# Side-chain substitutions in a minibinder against dephospho-CoA kinase

A binder at this site must cover exposed aromatic and aliphatic side chains while accommodating the charged groups around them, all on a largely helical surface. The target is dephospho-CoA kinase from Bacillaceae, and the binder is a helical protein of 63 residues. All structures and changes in binding described here are computed predictions, and none is confirmed by measurement.

Target sequence: MKYPIRKIALAGAARSGKDTIADHLVERYGFARFAFADEMKRLLHEIYRDVPKSPKPRRACQVFGEGLRNLDIPGARHIWINACMRQVDAHIWWHSEVDERGANVVITDLRTPLEYERLRAEGFTIIRIKAPSALRIARAQQAGDAFSLEDLTHETESYVDTFDAEYEIINDGTLDDLYTQVDEVIAKIKEAE

Starting binder sequence: MKSFESMSESERKEKIRSKFEKFAEKKIEEGKMTEEELKILEENFENVDDEEEAKRLFEIFLF

Predicted structure:
């Protein structure tokens, strides 16, 4: 019997609802959540042990992550992508080959062309998430996020809007409306298998 | 076929090792691993019987 392997990446601007969608995928469909930033954050906190994980140290993460990607070392630009893919591949290997239960994985923080190219090479299905800019700004303020208005404006012009995606979810209604769209997309992915 | 969770400890260790060796043989065919590296990997997997350690070793030796 062939066990299903499902690989999804979420493409959306900051505060578009990606974490809410990922939580639903995890809870209802047994997805394992991954992020390109996971290893960077792990190393930052391993090295800087006194930095609290909450509130999220966004500028420190940004400087640390980009700084290491820009070192004059072969392969530096890909270190976080490669780390994420190793973790995803180990998860899939275990659950598809050793445990033989199948594997559902979601990557939640697709942002850059290099990440997009790697996800396409690895056969991920991309789901675009759209939310109105006013709603995203309100969510950032409610969460106590250190985002500037300039950063949010910059993200509306980001690479994410240029990526091709197989499916689209519009987060402009109730939580139930959002979950219904997620469930419909998952049903379409299962049908295409 | 016996579910992984219903296997004895000995059976789980052997299944983990067998599945890793299958993957490693594919890497050798692709020119991405040597026979010497496979021997080292086989030694490291000799007593592995749980998911987290197996995945950690998989990450270290396959990328």
């Amino acid at each position: 019997m062939k066990y299903p392997i499902r690989k999804i990446a979420l493409a959306g601007a900051a505060r578009s609802g990606k974490d809410t969608i990922a939580d639903h995928l995890v809870e209802r469909y047994g997805f394992a959540r991954f992020a390109f930033a996971d290893e960077m954050k792990r190393l930052l906190h391993e090295i800087y042990r006194d930095v609290p994980k909450s509130p999220k140290p966004r500028r420190a993460c940004q400087v640390f992550g980009e700084g290491l990607r820009n070192l004059d070392i072969p392969g530096a630009r890909h270190i976080w992508i490669n780390a994420c893919m190793r973790q995803v591949d180990a998860h899939i290997w275990w659950h598809s080959e050793v445990d033989e239960r199948g594997a559902n994985v979601v990557i939640t923080d697709l942002r850059t062309p290099l990440e997009y190219e790697r996800l396409r090479a690895e056969g991920f299905t991309i789901i675009r998430i759209k939310a109105p800019s006013a709603l995203r700004i309100a969510r950032a303020q409610q969460a106590g996020d250190a985002f500037s208005l300039e950063d949010l404006t910059h993200e509306t012009e980001s690479y994410v809007d240029t990526f091709d995606a197989e499916y689209e979810i519009i987060n402009d209604g109730t939580l139930d409306d959002l979950y219904t769209q997620v469930d419909e997309v998952i049903a379409k992915i299962k049908e295409a298998e | 076929m016996k579910s992984f969770e219903s296997m004895s400890e000995s059976e789980r260790k052997e299944k983990i090792r067998s599945k890793f060796e299958k993957f490693a043989e594919k890497k050798i065919e692709e020119g991405k691993m040597t026979e010497e590296e496979l021997k080292i990997l086989e030694e490291n997997f000799e007593n592995v019987d749980d998911e987290e350690e197996a995945k950690r070793l998989f990450e270290i030796f396959l990328f």

The target's W93 and W94 lie in a helix at the center of the site, with R86, Q87, D89 and A90 on one side and H95, E97 and V98 on the other. E100 and R101 follow in a loop. The binder meets this surface with helices 1 and 3 and its N-terminal loop. Each design is compared with the working design, the best up to that point, and every substitution is in the binder.

## 1. K19→F

K19→F is predicted to be strongly deleterious, so the starting sequence remains the working design. K19, in helix 1, lies against the target's E97 and V98, where its aliphatic stem suits the valine and its amine complements the glutamate. Phenylalanine offers no such charge, but the complex cannot be modelled reliably, so the new contacts are unknown.

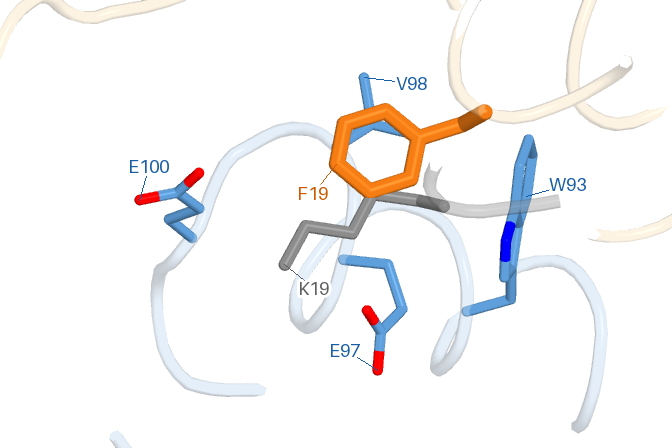
K19→F near the target's W93, E97, V98 and E100, with the old side chain in gray, the new one in orange and target residues in blue. Dashes in these pictures mark polar contacts in a single prediction; only those that persist from model to model count as bonds in the text.

## 2. F45→L

With F45→L, predicted affinity is higher, and this becomes the working design. F45, in helix 2, only grazes the target's W93, and leucine makes no consistent contact with the target. Elsewhere, the binder's F63 gains contact with the target's M85. The benefit may be indirect, with the smaller side chain letting the binder's helices settle differently.

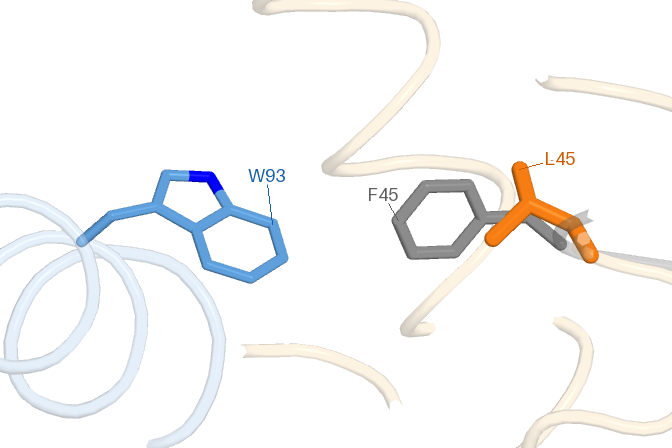
F45→L beside the target's W93.

## 3. S3→N

S3→N is predicted to be neutral and is not retained. Serine and asparagine at this N-terminal loop position both make only glancing contact with the target's R101. Exchanging one small polar group for another at the rim appears to matter little.

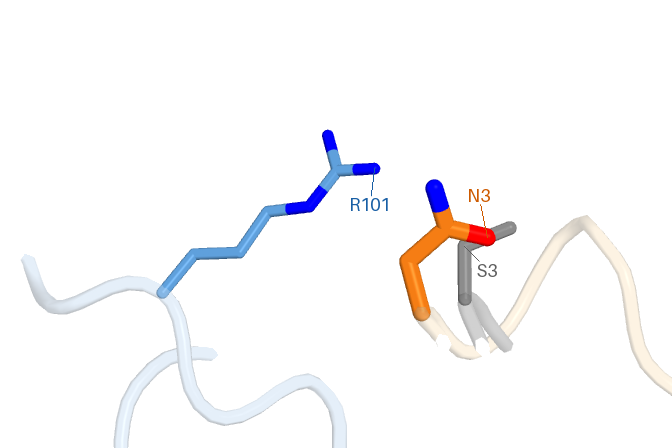
S3→N beside the target's R101.

## 4. M1→S

M1→S leaves predicted affinity about the same, and the working design stands. The binder's first methionine rests against the target's E100, whereas serine only brushes E100 and Y3. The weakened contact probably contributes little, as is common at a chain end.

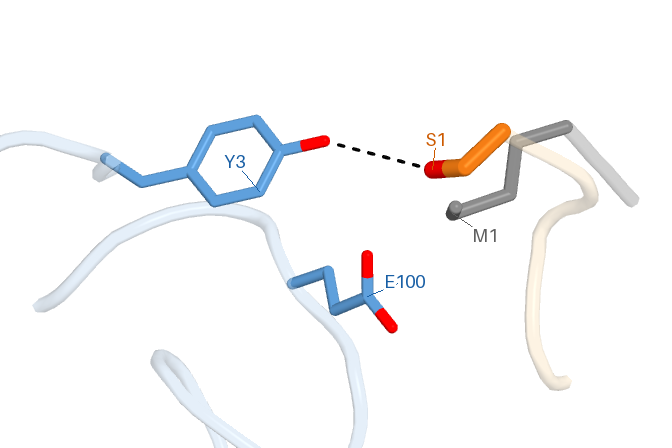
M1→S near the target's Y3 and E100.

## 5. E59→Q

The E59→Q design is level with the working design by the score and is set aside. In helix 3, glutamate and glutamine both lie against the target's R86, Q87 and A90. The amide preserves the shape while removing the charge, suggesting that a negative charge is not required here despite the nearby arginine.

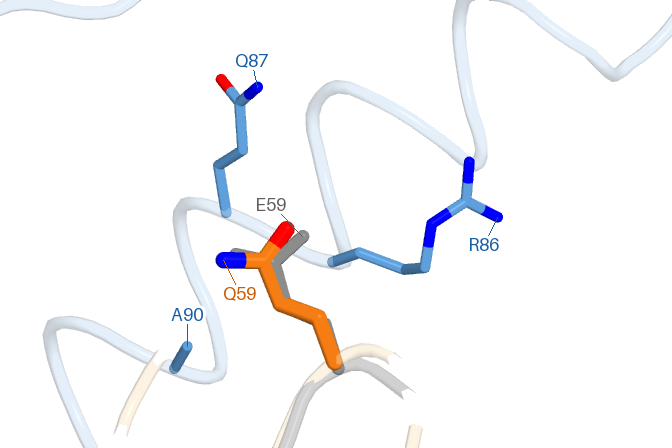
E59→Q with the target's R86, Q87 and A90.

## 6. I16→T

I16→T is predicted to be neutral, and isoleucine stays. Both β-branched side chains contact the target's W94 from helix 1. The binder's E5 gains a salt bridge to R101, and its K55 gains packing and a hydrogen bond with H91. Meanwhile, its F58 loses D89 and its F63 loses M85 and D89. These gains and losses may offset each other.

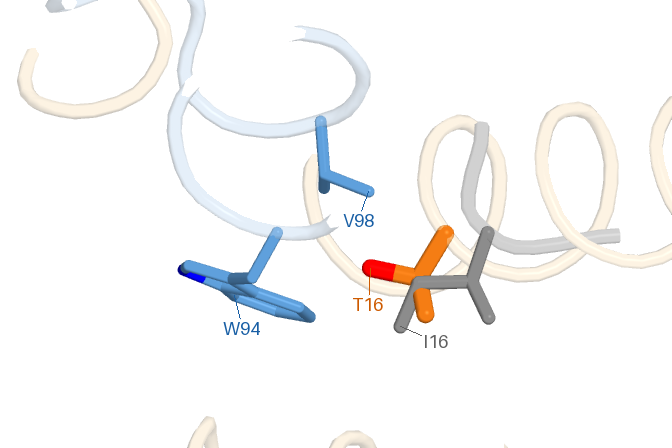
I16→T with the target's W94 and V98.

## 7. E51→G

Predicted affinity is much lower with E51→G, which is discarded. E51, in helix 3, lies along the target's W94 and forms a hydrogen bond to H95. Glycine loses that bond and keeps only marginal contact with the tryptophan. Both losses probably matter, and glycine may also destabilize the helix.

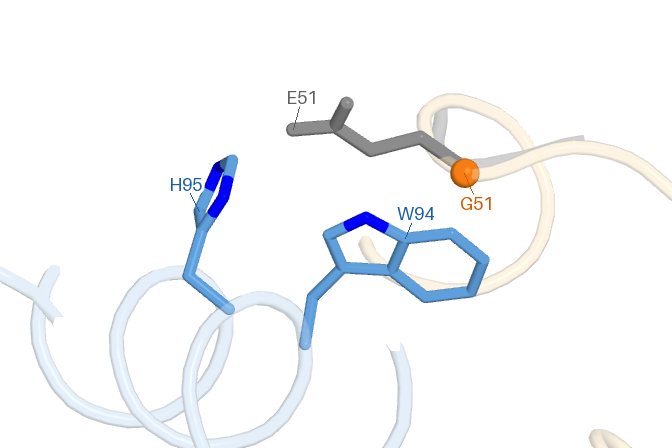
E51→G with the target's W94 and H95.

## 8. S6→N

S6→N has no appreciable predicted effect and is not carried forward. Neither residue at this loop position makes lasting contact with the target. The neighboring binder residue E5 gains a salt bridge to the target's R101, but the pairing brings no evident net benefit.

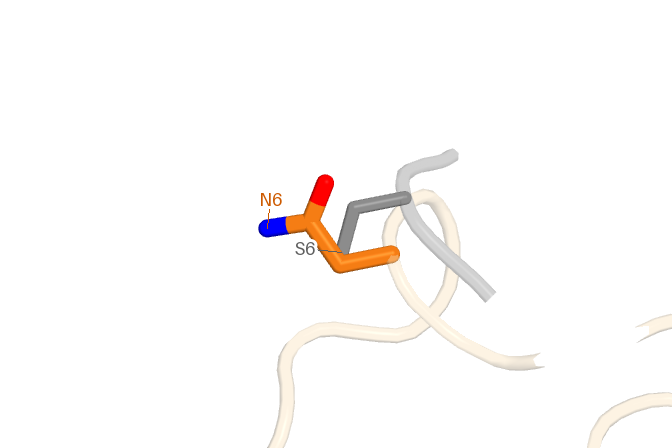
S6→N, with no target residue close enough to be drawn.

## 9. K19→F

K19→F, now in the presence of L45, is far inferior by the score, and lysine is kept. This time the model places phenylalanine against the target's E97 and V98, the same residues that lysine contacts. Added contacts from the binder's E5 to R101, K15 to V98 and F23 to E97 do not compensate. The likely cost, in both backgrounds, is replacing a flexible cation with a rigid nonpolar ring beside a carboxylate.

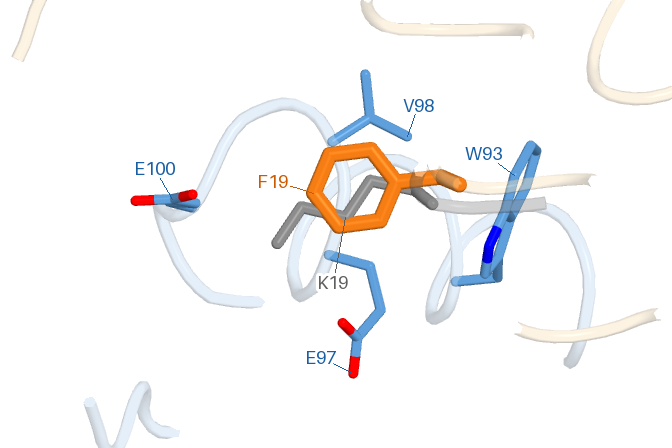
K19→F with the target's W93, E97, V98 and E100.

## 10. E51→R

E51→R is predicted to be deleterious, though less so than glycine, and is not adopted. Arginine maintains contact with the target's W94, plausibly through its long stem, but the hydrogen bond to H95 disappears. Covering the tryptophan therefore seems to be only part of glutamate's role.

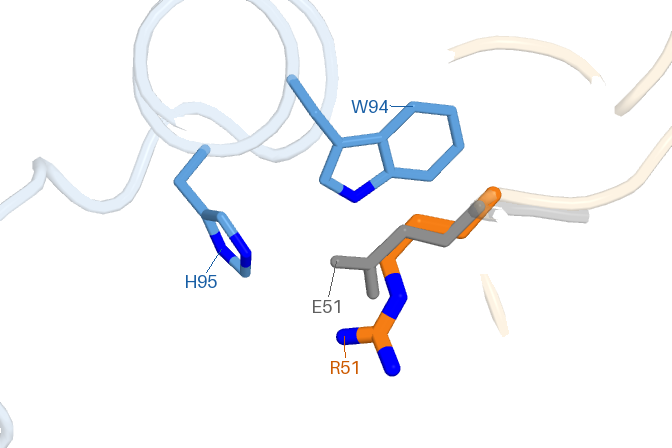
E51→R with the target's W94 and H95.

## 11. E51→D

With E51→D, predicted affinity falls sharply, so glutamate remains. Aspartate keeps the charge but is one methylene shorter, and it scarcely reaches the target's W94 and makes no hydrogen bond to H95. The binder's F4 loses W94, K55 loses A90 and F58 loses D89. In exchange, its K19 forms a salt bridge with E97, F20 meets W94 and K55 forms a hydrogen bond to H91. Charge without sufficient reach appears inadequate.

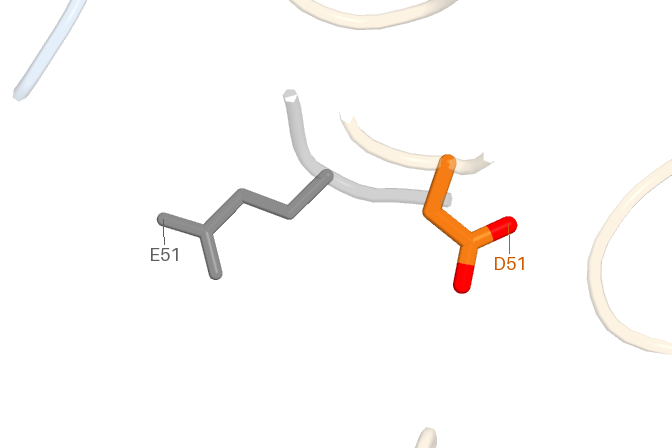
E51→D, with the old binder laid onto the new pose and no target residue close enough to be drawn.

## 12. E51→L

The E51→L design is far inferior by the score and is dropped. Leucine contacts the target's W94 but cannot form a side-chain hydrogen bond to H95. The binder's F4, K55 and F58 lose the same contacts as with aspartate, while its E5 pairs with R101, K19 pairs with E97 and F63 reaches A90.

All four replacements at position 51 lose the H95 bond, which suggests that it helps hold helix 3 in place. Arginine may cost least because it is still long and polar.

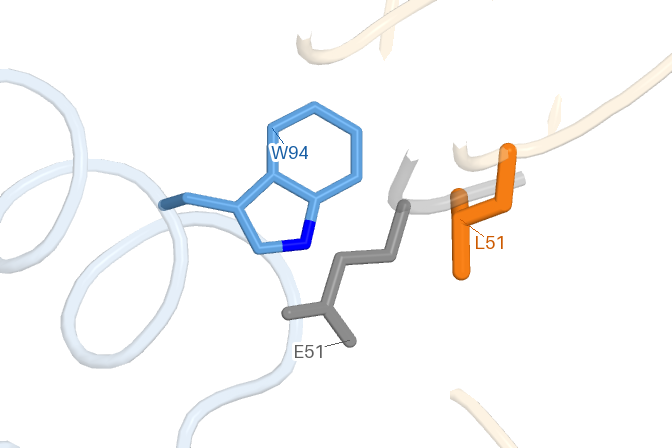
E51→L beside the target's W94, with the old binder laid onto the new pose.

## 13. F63→R

F63→R is predicted to be neutral, leaving the working design unchanged. The C-terminal phenylalanine lies against the target's M85, R86 and D89, whereas arginine only skims R86. The binder's L62 gains contact with R86 and may partly compensate. This result also cautions against crediting the F63 contact with M85 for the predicted benefit of F45→L.

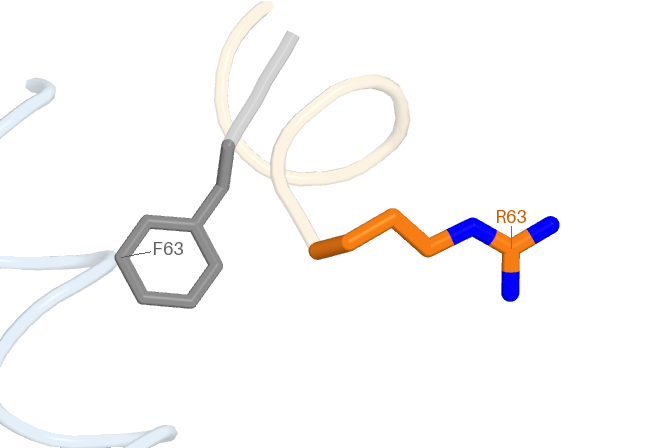
F63→R, with the old binder laid onto the new pose and no target residue close enough to be drawn.

## 14. F23→I

Predicted affinity is essentially unchanged by F23→I, and phenylalanine is retained. Both side chains reach the target's W93 from helix 1. Nonpolar contact appears sufficient here, with no need for an aromatic ring.

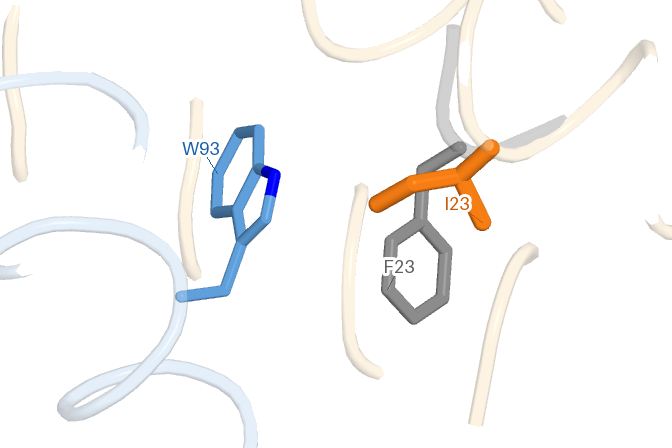
F23→I beside the target's W93.

## 15. M1→L

M1→L is neutral by the score and is not kept. Leucine trades methionine's contact with the target's E100 for light contacts with the target's own M1, Y3 and E100. As with serine, loosening the binder's N-terminal contact has no evident cost.

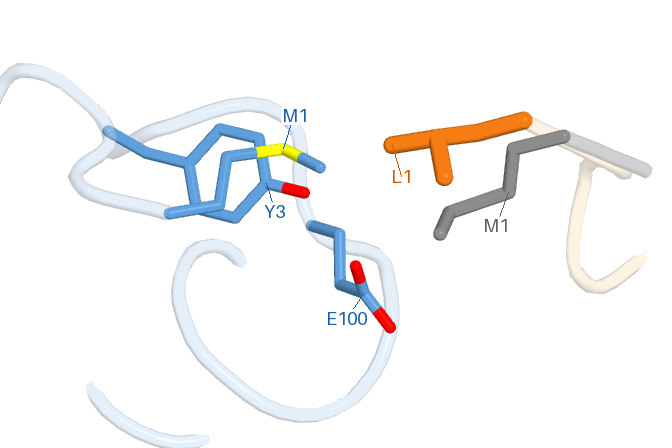
M1→L near the target's M1, Y3 and E100.

## 16. K55→L

K55→L is predicted to be strongly deleterious, and lysine stays. From helix 3, K55 spans the target's A90 and W94, while the shorter, branched leucine contacts only A90. The binder's E59 also loses R86 and Q87, and its F63 loses M85. Lysine's reach along the indole ring probably helps seat this helix, although the effects of length and charge cannot be separated.

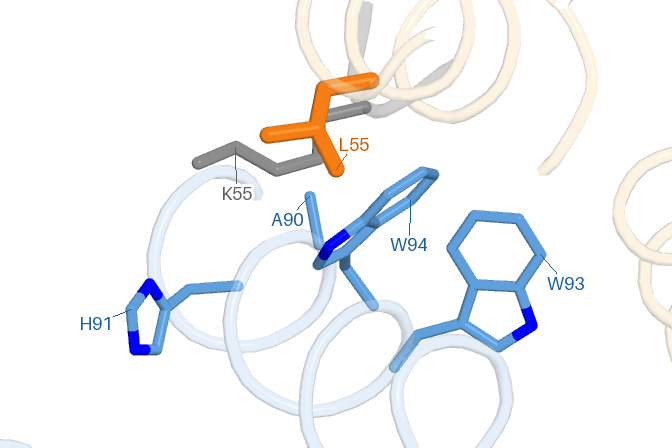
K55→L with the target's A90, H91, W93 and W94.

## 17. M1→I

M1→I makes little difference to predicted affinity, so methionine remains. The contact with the target's E100 disappears, and isoleucine finds no persistent partner. Together with serine and leucine, this suggests that the binder's first side chain is dispensable.

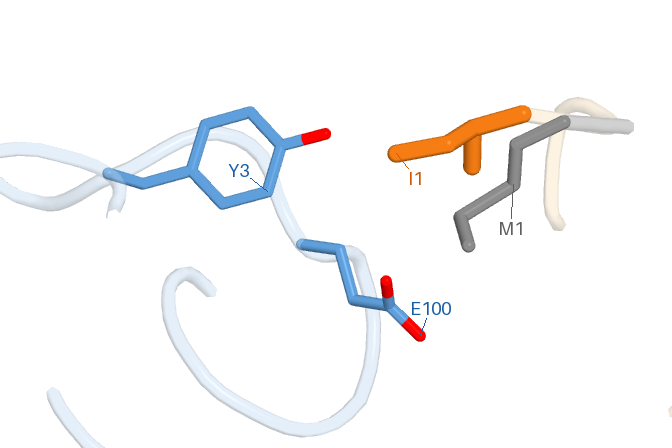
M1→I near the target's Y3 and E100.

## 18. F20→M

F20→M is predicted to be beneficial and is carried forward. Both residues contact the target's W93 from helix 1, so the contacts alone do not explain the gain. A flexible thioether may fit against the indole more easily than a rigid phenyl ring does.

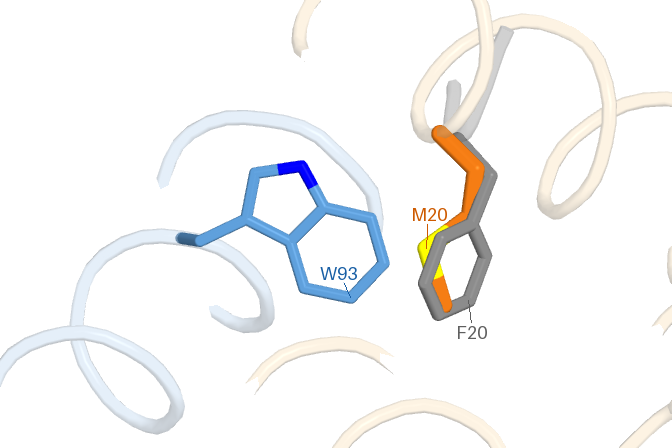
F20→M beside the target's W93.

## What the predictions favor

The best design carries F20→M/F45→L. It is far superior to the starting design by the score, and its interface is modelled with confidence.

Final binder sequence: MKSFESMSESERKEKIRSKMEKFAEKKIEEGKMTEEELKILEENLENVDDEEEAKRLFEIFLF

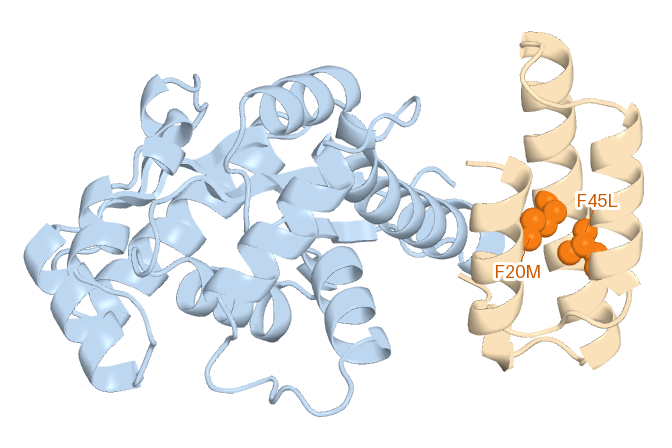
The final complex, with the target in pale blue, the binder in pale orange and the side chains that differ from the start as orange spheres.

In this model, the binder encloses the target's two tryptophans. K19, M20, F23, A54 and F58 contact W93, while F4, I16, E51, A54 and K55 contact W94. At the acidic edge, the binder's K19 forms a salt bridge with E97, and its K15 pairs with E100 and forms a hydrogen bond to the backbone of V98. Binder positions 4, 15, 54 and 58 are not varied, so their importance rests on the model alone.

The predictions favor long side chains with polar ends at three binder positions: glutamate at 51 to cover W94 and bond to H95, lysine at 55 to span A90 and W94, and lysine at 19 to lie over V98 and pair with E97. Near W93, they favor methionine at 20 and leucine at 45 over phenylalanine, and accept phenylalanine or isoleucine at 23. Positions 1, 3, 6, 16, 59 and 63 tolerate the substitutions examined. The binder's E5 ends up close to the like charge of the target's D99, a possible liability that remains untested.

The changes to avoid, according to the predictions, are shortening or reversing the charge of E51 and placing nonpolar residues at 19, 51 or 55, where the target appears to need both an aliphatic stem and a polar tip.